# Nanobody replacements at the strand edge of a DUF424 protein

The surface covered by this nanobody, on an archaeal DUF424 family protein, consisted of an exposed, acidic strand edge and a neighboring patch of aromatic, aliphatic and polar side chains.

Target sequence: MYVKIHPSGEKEVVAICDEVLIGKKLTQGELELNISESFYKGDKKSVEEVKEIMLASKNLNLVGEETIALAINLKILDKENIIEVCGVEHAQLFSN

Starting nanobody: EVQLVESGGGLVQPGGSLRLSCAASGFLDPDSYLSWVRQAPGKGLEWVSYIDHFGTLINYADSVKGRFTISRDNSKNTLYLQMNSLRAEDTASYYCARHHPGSSDIDVWGQGTLVTVSS

Predicted complex (target, then binder):
């Protein structure tokens, strides 16, 4: 999985993406999911490294079946907060 | 305080193209998103398109899908709308809008830029 950290003012958002999805632009109905390299292609991390990062992070941007399944398994993501575009799962988590 | 200023409107023939810009001043939260909303003369507001902070999730109204492209450049704090294959029914004032963080409600509006599509 790729992991990239994006500072945004006083917050940071951690982008996590399944490796095979990088660069895809998916369109279904009114929705478009743009899995850009600039936002998602960060450092390659192991599953165990990603688990630690997810648990330590307040703001997550998640794309892909493997990534989403991991977040659900860690109980940090509810299924009702997942969207799907062309069979690809996406979720954004913000803790305030 | 966030302020939004649109530009790039004008008169164009049917089938033509325009690119609208929206310059944002101030800080935009990563859990808020930006949209284009239009109002035709004598009509109500119509959502055109929205884009999240990171450009990951994008939405288009059916009436503009395939003709309009929303984009943003966070290094310039600017939102864009590329309008192609313009039709007379696209004639409207186009507004840039910011949504409340974590909400679909709009809390900041621009002043609008007029697009007229006329043969």
């Amino acid at each position: 999985m790729y992991v990239k950290i994006h500072p945004s003012g006083e917050k940071e958002v951690v982008a996590i993406c399944d490796e095979v999805l990088i660069g895809k632009k998916l369109t279904q109905g009114e929705l478009e999911l743009n899995i850009s390299e600039s936002f998602y292609k960060g450092d390659k991390k192991s599953v165990e490294e990603v688990k630690e990062i997810m648990l330590a992070s307040k703001n997550l941007n998640l794309v892909g079946e493997e990534t989403i399944a991991l977040a659900i398994n860690l109980k940090i993501l509810d299924k009702e907060n997942i969207i799907e575009v062309c069979g690809v799962e996406h979720a954004q988590l913000f803790s305030n | 305080e966030v302020q939004l200023v649109e530009s790039g409107g004008g008169l164009v023939q049917p089938g033509g193209s325009l690119r609208l810009s929206c310059a944002a001043s101030g800080f935009l939260d990563p859990d808020s998103y930006l949209s284009w909303v239009r109002q035709a003369p004598g009509k109500g507001l119509e959502w055109v398109s929205y884009i999240d902070h990171f450009g990951t999730l994008i939405n288009y109204a059916d009436s503009v899908k395939g003709r309009f492209t929303i984009s943003r450049d966070n290094s310039k704090n600017t939102l864009y709308l590329q309008m192609n294959s313009l039709r007379a029914e696209d004639t409207a004032s186009y507004y840039c809008a910011r949504h409340h963080p974590g909400s679909s409600d709009i809390d900041v509006w621009g002043q609008g830029t007029l697009v007229t599509v006329s043969s």

All structures and outcomes were computed, with each replacement's effect inferred from a modelled interface rather than measured. Numbering is sequential along each chain, not by an antibody scheme.

Initially, the binder's CDR2 and adjoining framework lay along that edge, with Thr56, Ile58 and Tyr60 making backbone hydrogen bonds to target Asn34, Glu32 and Glu30. Each trial modified the best design so far, called the parent. Replaced residues always belong to the binder.

## Trial 1: Asp29Trp, Asp31Trp, Tyr50Leu, Thr56Ile

Asp29 formed a salt bridge with target Lys11, Asp31 rested on Phe94, Tyr50 grazed Leu31, and Thr56 hydrogen-bonded to Tyr40. Predicted binding was greatly reduced, and no reliable pose emerged. The lost polar contacts or bulky tryptophans could have been responsible.

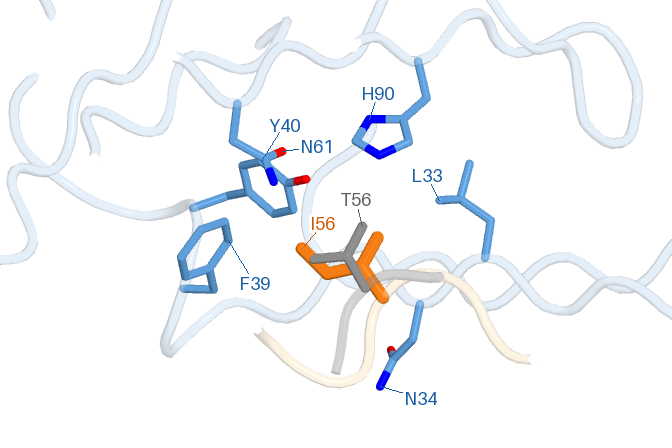
Thr56Ile near target Asn34 and Tyr40, with the old side chain gray, the new one orange and target residues blue. Here and below, any dashes link polar atoms that lie close in one sampled model; the description keeps to bonds found in a majority of the models.

## Trial 2: Asp52Asn, Ile58Lys

Asp52 hydrogen-bonded to target Gln92, while Ile58 lay against Glu32. Predicted affinity decreased sharply. Lysine might seem suited to an acidic edge, but without a dependable pose neither replacement could be singled out.

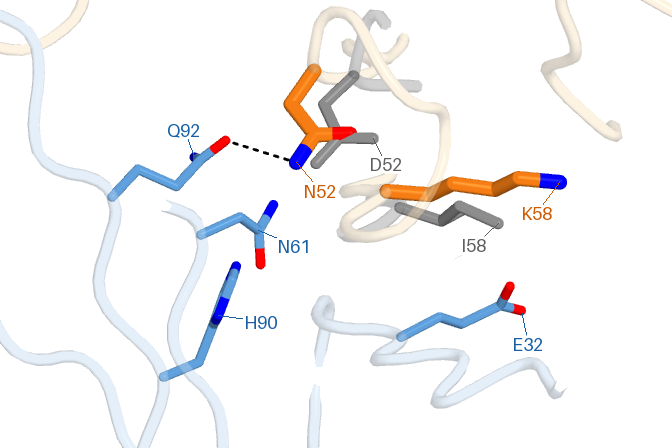
Ile58Lys and Asp52Asn with target Glu32 and Gln92.

## Trial 3: Asp52Arg, Gly55Ser, Leu57Gly, Asn59Arg

Besides Asp52's bond to target Gln92, Gly55 skimmed Asn34, Leu57 contacted Leu31 and Ile83, and Asn59 met Glu30 and Leu31. The set was predicted to destabilize the complex severely, leaving its geometry uncertain. Stripping away the leucine side chain plausibly cost hydrophobic packing.

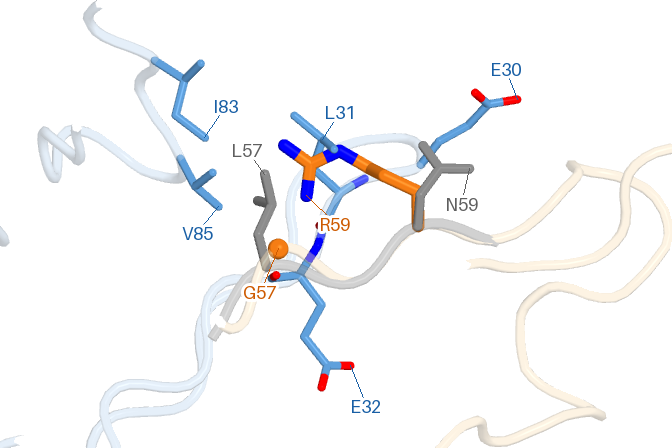
Asn59Arg and Leu57Gly, laid onto the parent's pose, near target Glu30, Leu31 and Ile83.

## Trial 4: Pro30Asn, Asp52Gln, Gly55Leu, Asn59Pro

Pro30 sat against target Ser8, Lys11 and Val13; the other positions faced Gln92 and the strand edge. This variant was expected to be a much weaker binder and could not be placed reliably. Proline, lacking a backbone NH, may have distorted the pairing strand.

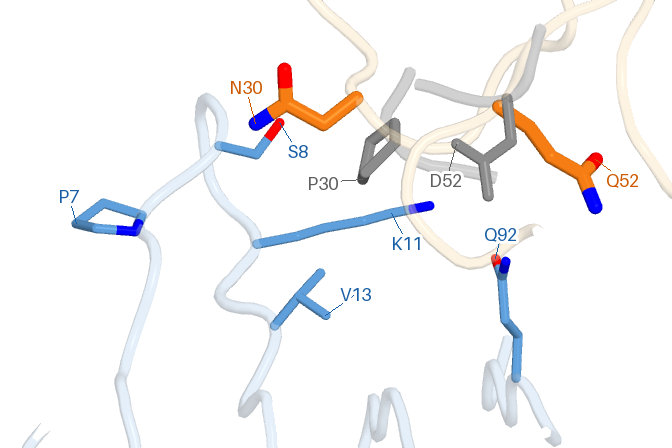
Pro30Asn and Asp52Gln, laid onto the parent's pose, near target Ser8, Val13 and Gln92.

## Trial 5: Thr56Gly, Ile58Lys

Thr56 touched target Tyr40 and His90, and Ile58 touched Glu32. Replacing both was predicted to impair binding heavily, with no convincing pose. Glycine offers no side chain and favors strands poorly, so it may have loosened the pairing.

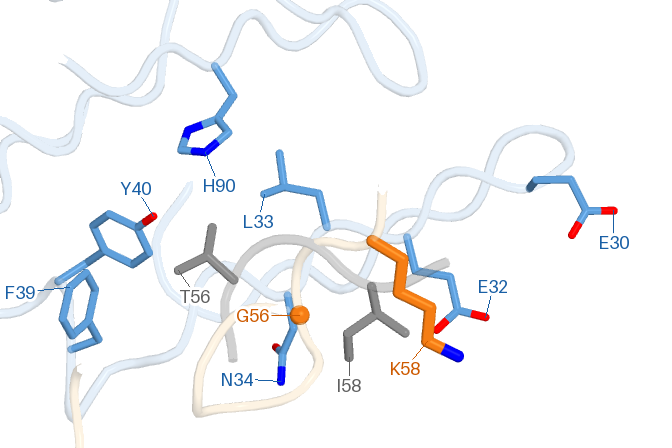
Thr56Gly and Ile58Lys with target Glu32, Asn34 and Tyr40.

## Trial 6: Gly55Asn, Asn59Trp

Gly55 hardly reached target Asn34, while Asn59 lay over Glu30 and Leu31. Predicted binding was greatly improved, and both replacements were carried forward.

The new residues kept the same partners. Binder Asp62 gained contact with target Glu30, although binder Thr56 lost its Tyr40 hydrogen bond and His90 contact. The broad indole probably covered target Leu31 and the aliphatic part of Glu30 better, but its contribution was not isolated.

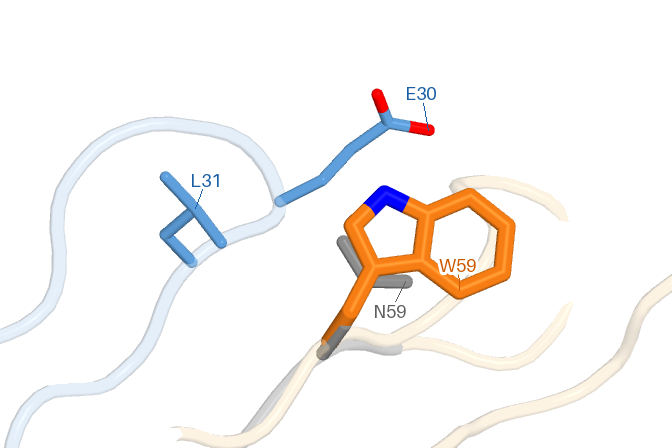
Asn59Trp beside target Glu30 and Leu31.

## Trial 7: Phe27Leu, Pro30Gly

Phe27 covered target Ser8 and Gly9, and Pro30 now touched Ser8, Val13 and Phe94. A large decrease in predicted affinity followed. Leu27 only brushed Gly9, and Gly30 traded packing for a backbone hydrogen bond to Ser8. CDR1 probably lost both coverage and rigidity.

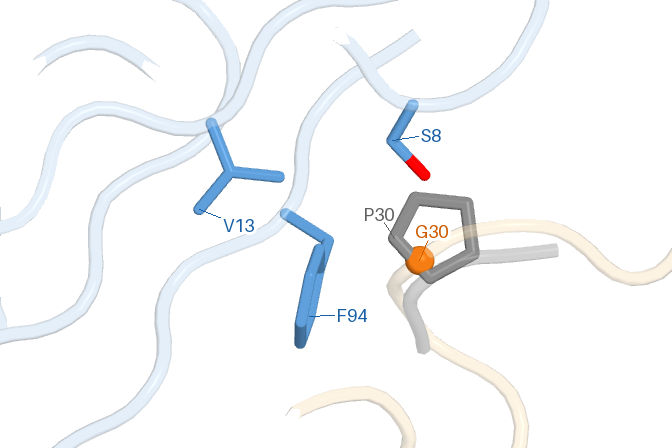
Pro30Gly with target Ser8, Val13 and Phe94.

## Trial 8: Asp31Ser, Ile58Asp

Asp31 leaned on target Phe94, and Ile58 on Glu32. The pair was predicted to destabilize the complex markedly. Ser31 kept its contact and Asp58 its backbone bond, but the new carboxylate sat near Glu32, suggesting repulsion. Binder Phe27 and Pro30 also lost packing.

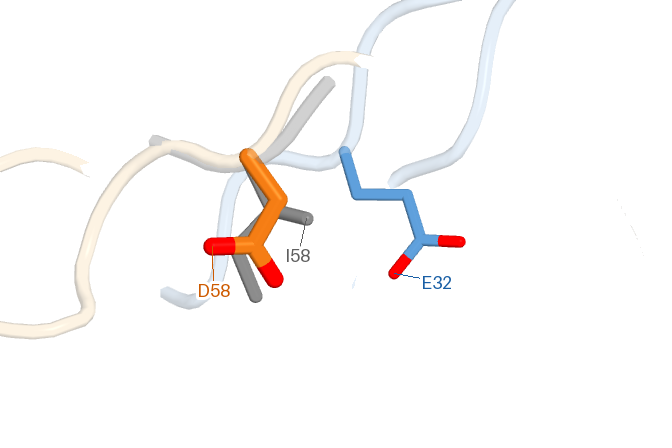
Ile58Asp beside target Glu32.

## Trial 9: Asp52Glu, Phe54His

Asp52 bonded to target Gln92, and Phe54 nestled against Val13 and Phe39. Predicted binding was reduced. Glu52 hydrogen-bonded to both His90 and Gln92, and His54 kept the old ring's partners. Added bonds may not have compensated for a more polar ring on a hydrophobic patch.

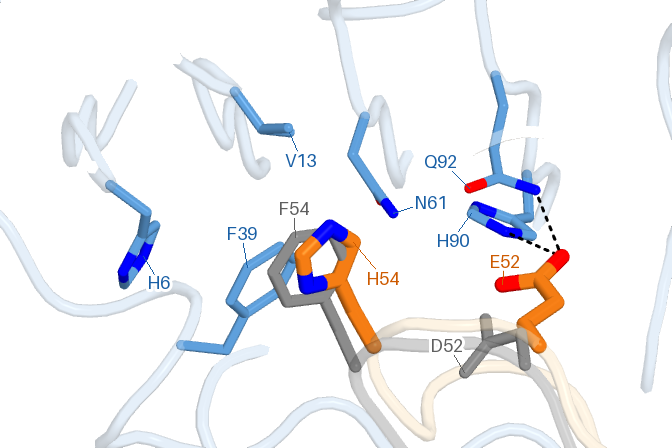
Phe54His and Asp52Glu with target Val13, Phe39, His90 and Gln92.

## Trial 10: Pro30Glu, Tyr50Arg

Pro30 contacted target Ser8, Val13 and Phe94, whereas Tyr50 scarcely met Leu31. Predicted binding was essentially unchanged, so the parent stayed. Glu30 hydrogen-bonded to Ser8 and still touched Phe94; Arg50 had no lasting partner. New contacts at binder Phe54 and Thr56 perhaps offset losses at Phe27 and Trp59.

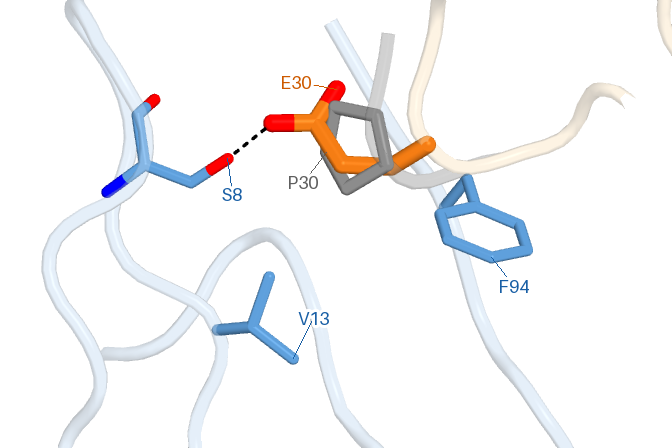
Pro30Glu with target Ser8, Val13 and Phe94.

## Trial 11: Phe54Asp, Asn55Glu

Phe54 covered target Val13 and Phe39, with Asn55 just reaching Asn34. Predicted affinity decreased steeply, and the pose became unreliable. Burying a carboxylate against hydrophobic residues was a likely penalty.

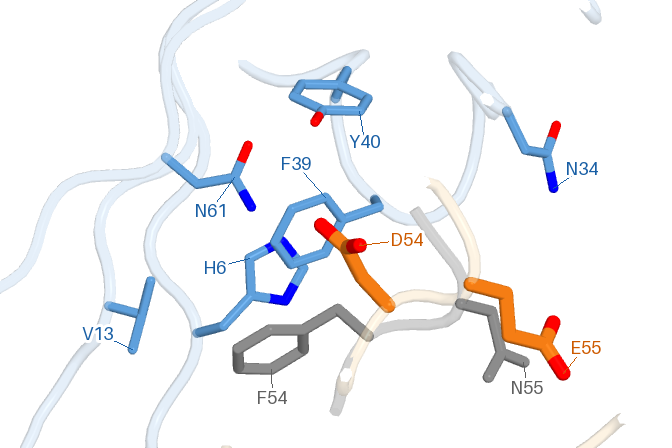
Phe54Asp and Asn55Glu, laid onto the parent's pose, near target Val13, Asn34 and Phe39.

## Trial 12: Phe54Tyr, Trp59Pro

Phe54 occupied the same hydrophobic patch, and Trp59 covered target Glu30 and Leu31. The result was expected to be a far weaker binder, with no settled pose. Proline removed the indole and may have disrupted the strand, though tyrosine's hydroxyl could also have mattered.

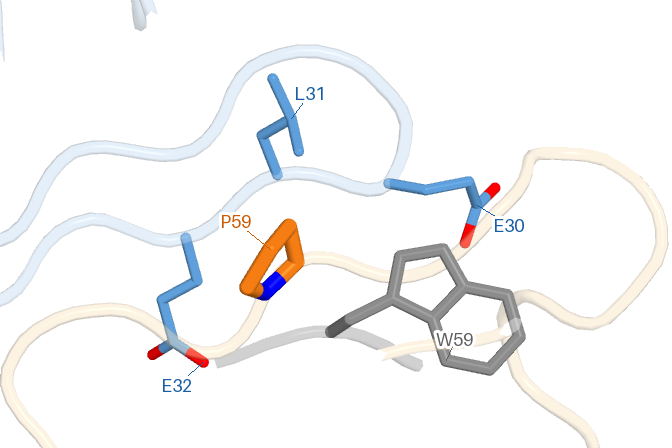
Trp59Pro with target Glu30, Leu31 and Glu32.

## Trial 13: Leu57Phe, Ile58Val

Leu57 touched target Ile83, and Ile58 paired with Glu32. These replacements were predicted to impair binding severely. No trustworthy pose explained why, although phenylalanine may have been too bulky.

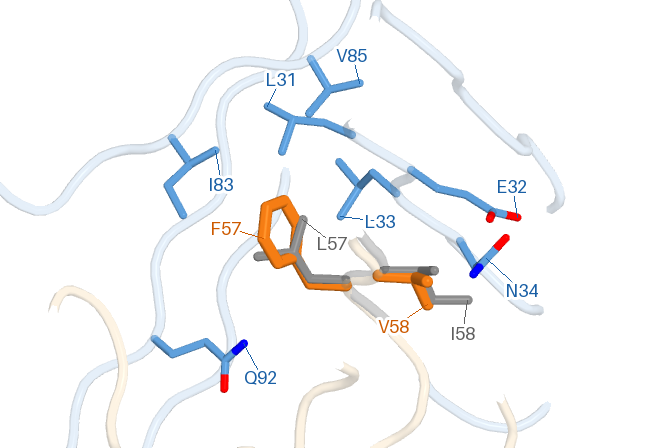
Leu57Phe and Ile58Val near target Leu31, Glu32 and Ile83.

## Trial 14: Thr56Val, Pro101Trp

Thr56 paired with target Asn34 and touched Tyr40, while Pro101 in CDR3 had no steady contact. Predicted affinity increased, and this became the parent.

Val56 kept those contacts and added target Phe39; Trp101 reached Gln92 and Phe94. Swapping threonine's hydroxyl for a methyl plausibly suited the aromatic neighbors, while the indole extended the interface. Either or both could explain the gain.

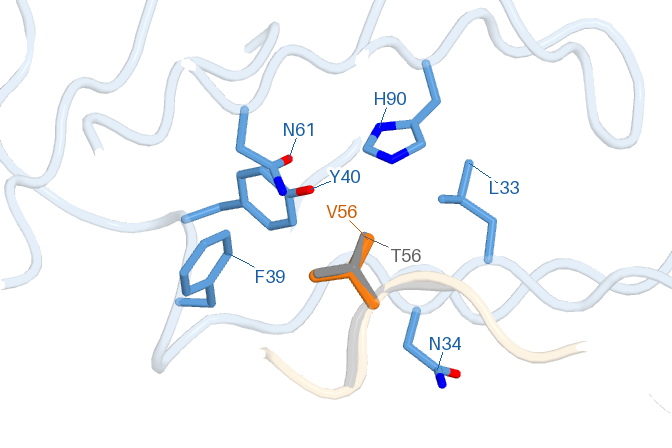
Thr56Val with target Asn34, Phe39 and Tyr40.

## Trial 15: Asp29Glu, Ile58Arg

Asp29 now only grazed target Lys11, and Ile58 still lay on Glu32. Predicted binding stayed about level, and the parent was retained. Glu29 found no stable partner, while Arg58 preserved the pairing and added a salt bridge to Glu32. Positive charge was therefore tolerable here, despite the earlier lysine variants.

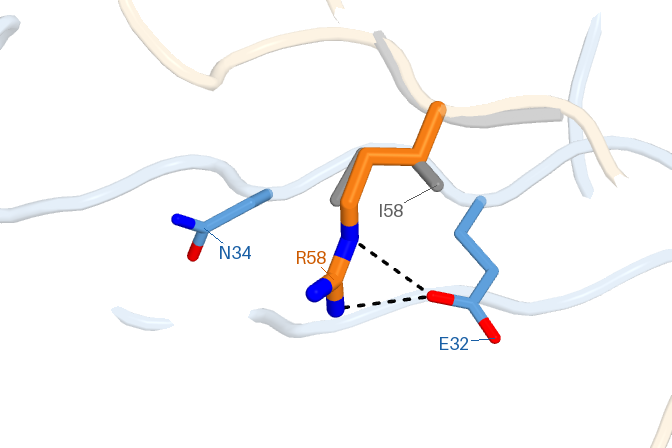
Ile58Arg with target Glu32 and Asn34.

## Trial 16: Asp29Asn, Asp31Asn, Phe54Trp, Leu57Ala

The aspartates lay by target Lys11 and Phe94, Phe54 on Val13 and Phe39, and Leu57 on Leu31. Predicted binding was drastically reduced, without a credible pose. Crowding at position 54 and a cavity at 57 were possible causes.

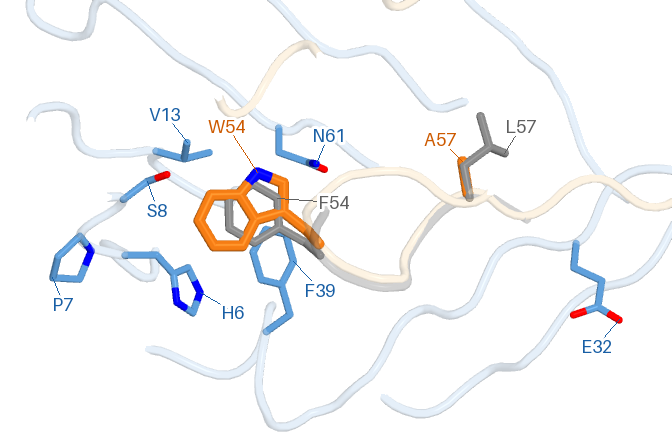
Phe54Trp and Leu57Ala near target Val13, Glu32 and Phe39.

## Trial 17: Tyr33Trp, Tyr50Glu, Asn55Ala, Ile58Leu

Tyr33 and Tyr50 lightly touched target Gln92 and Leu31, while Asn55 and Ile58 made backbone bonds to Asn34 and Glu32. The combination was predicted to stabilize the complex and was kept.

Ala55 and Leu58 preserved those bonds; Trp33 and Glu50 made no persistent contact. Binder Phe54 gained target His6, and binder Leu57 shifted from Leu31 to Leu33 and His90. CDR2 may have seated better, but no single replacement could be credited.

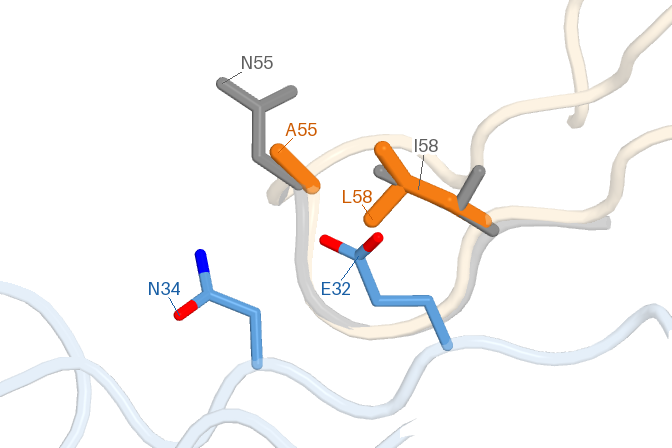
Ile58Leu and Asn55Ala with target Glu32 and Asn34.

## The resulting design

The best design came from trial 17 and was expected to be a much stronger binder than the start. It carried Tyr33Trp, Tyr50Glu, Gly55Ala, Thr56Val, Ile58Leu, Asn59Trp and Pro101Trp.

Final sequence: EVQLVESGGGLVQPGGSLRLSCAASGFLDPDSWLSWVRQAPGKGLEWVSEIDHFAVLLWYADSVKGRFTISRDNSKNTLYLQMNSLRAEDTASYYCARHHWGSSDIDVWGQGTLVTVSS

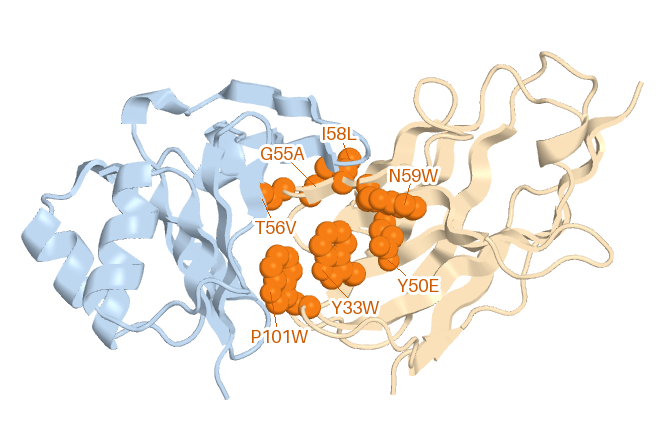
The final complex, with the target pale blue, the binder pale orange and side chains that differ from the start as orange spheres.

## What this target wants

The predictions favored backbone pairing from binder positions 56, 58 and 60 to the target's strand edge, flanked by hydrophobic packing. The preferred binder combination placed Phe54 on target Val13 and Phe39, Val56 against Phe39 and Tyr40, leucines at 57 and 58, Trp59 over Glu30 and Leu31, and Trp101 on Ile83, Gln92 and Phe94. It also kept binder Asp52 bonded to target Gln92, and binder Phe27 and Pro30 around target Ser8.

Although tested only in combinations, the disfavored choices were polar or larger residues at 54, glycine at 56, tiny or aromatic residues at 57, negative charge at 58 and proline at 59. Extra hydrogen bonds or salt bridges did not reliably improve predicted binding.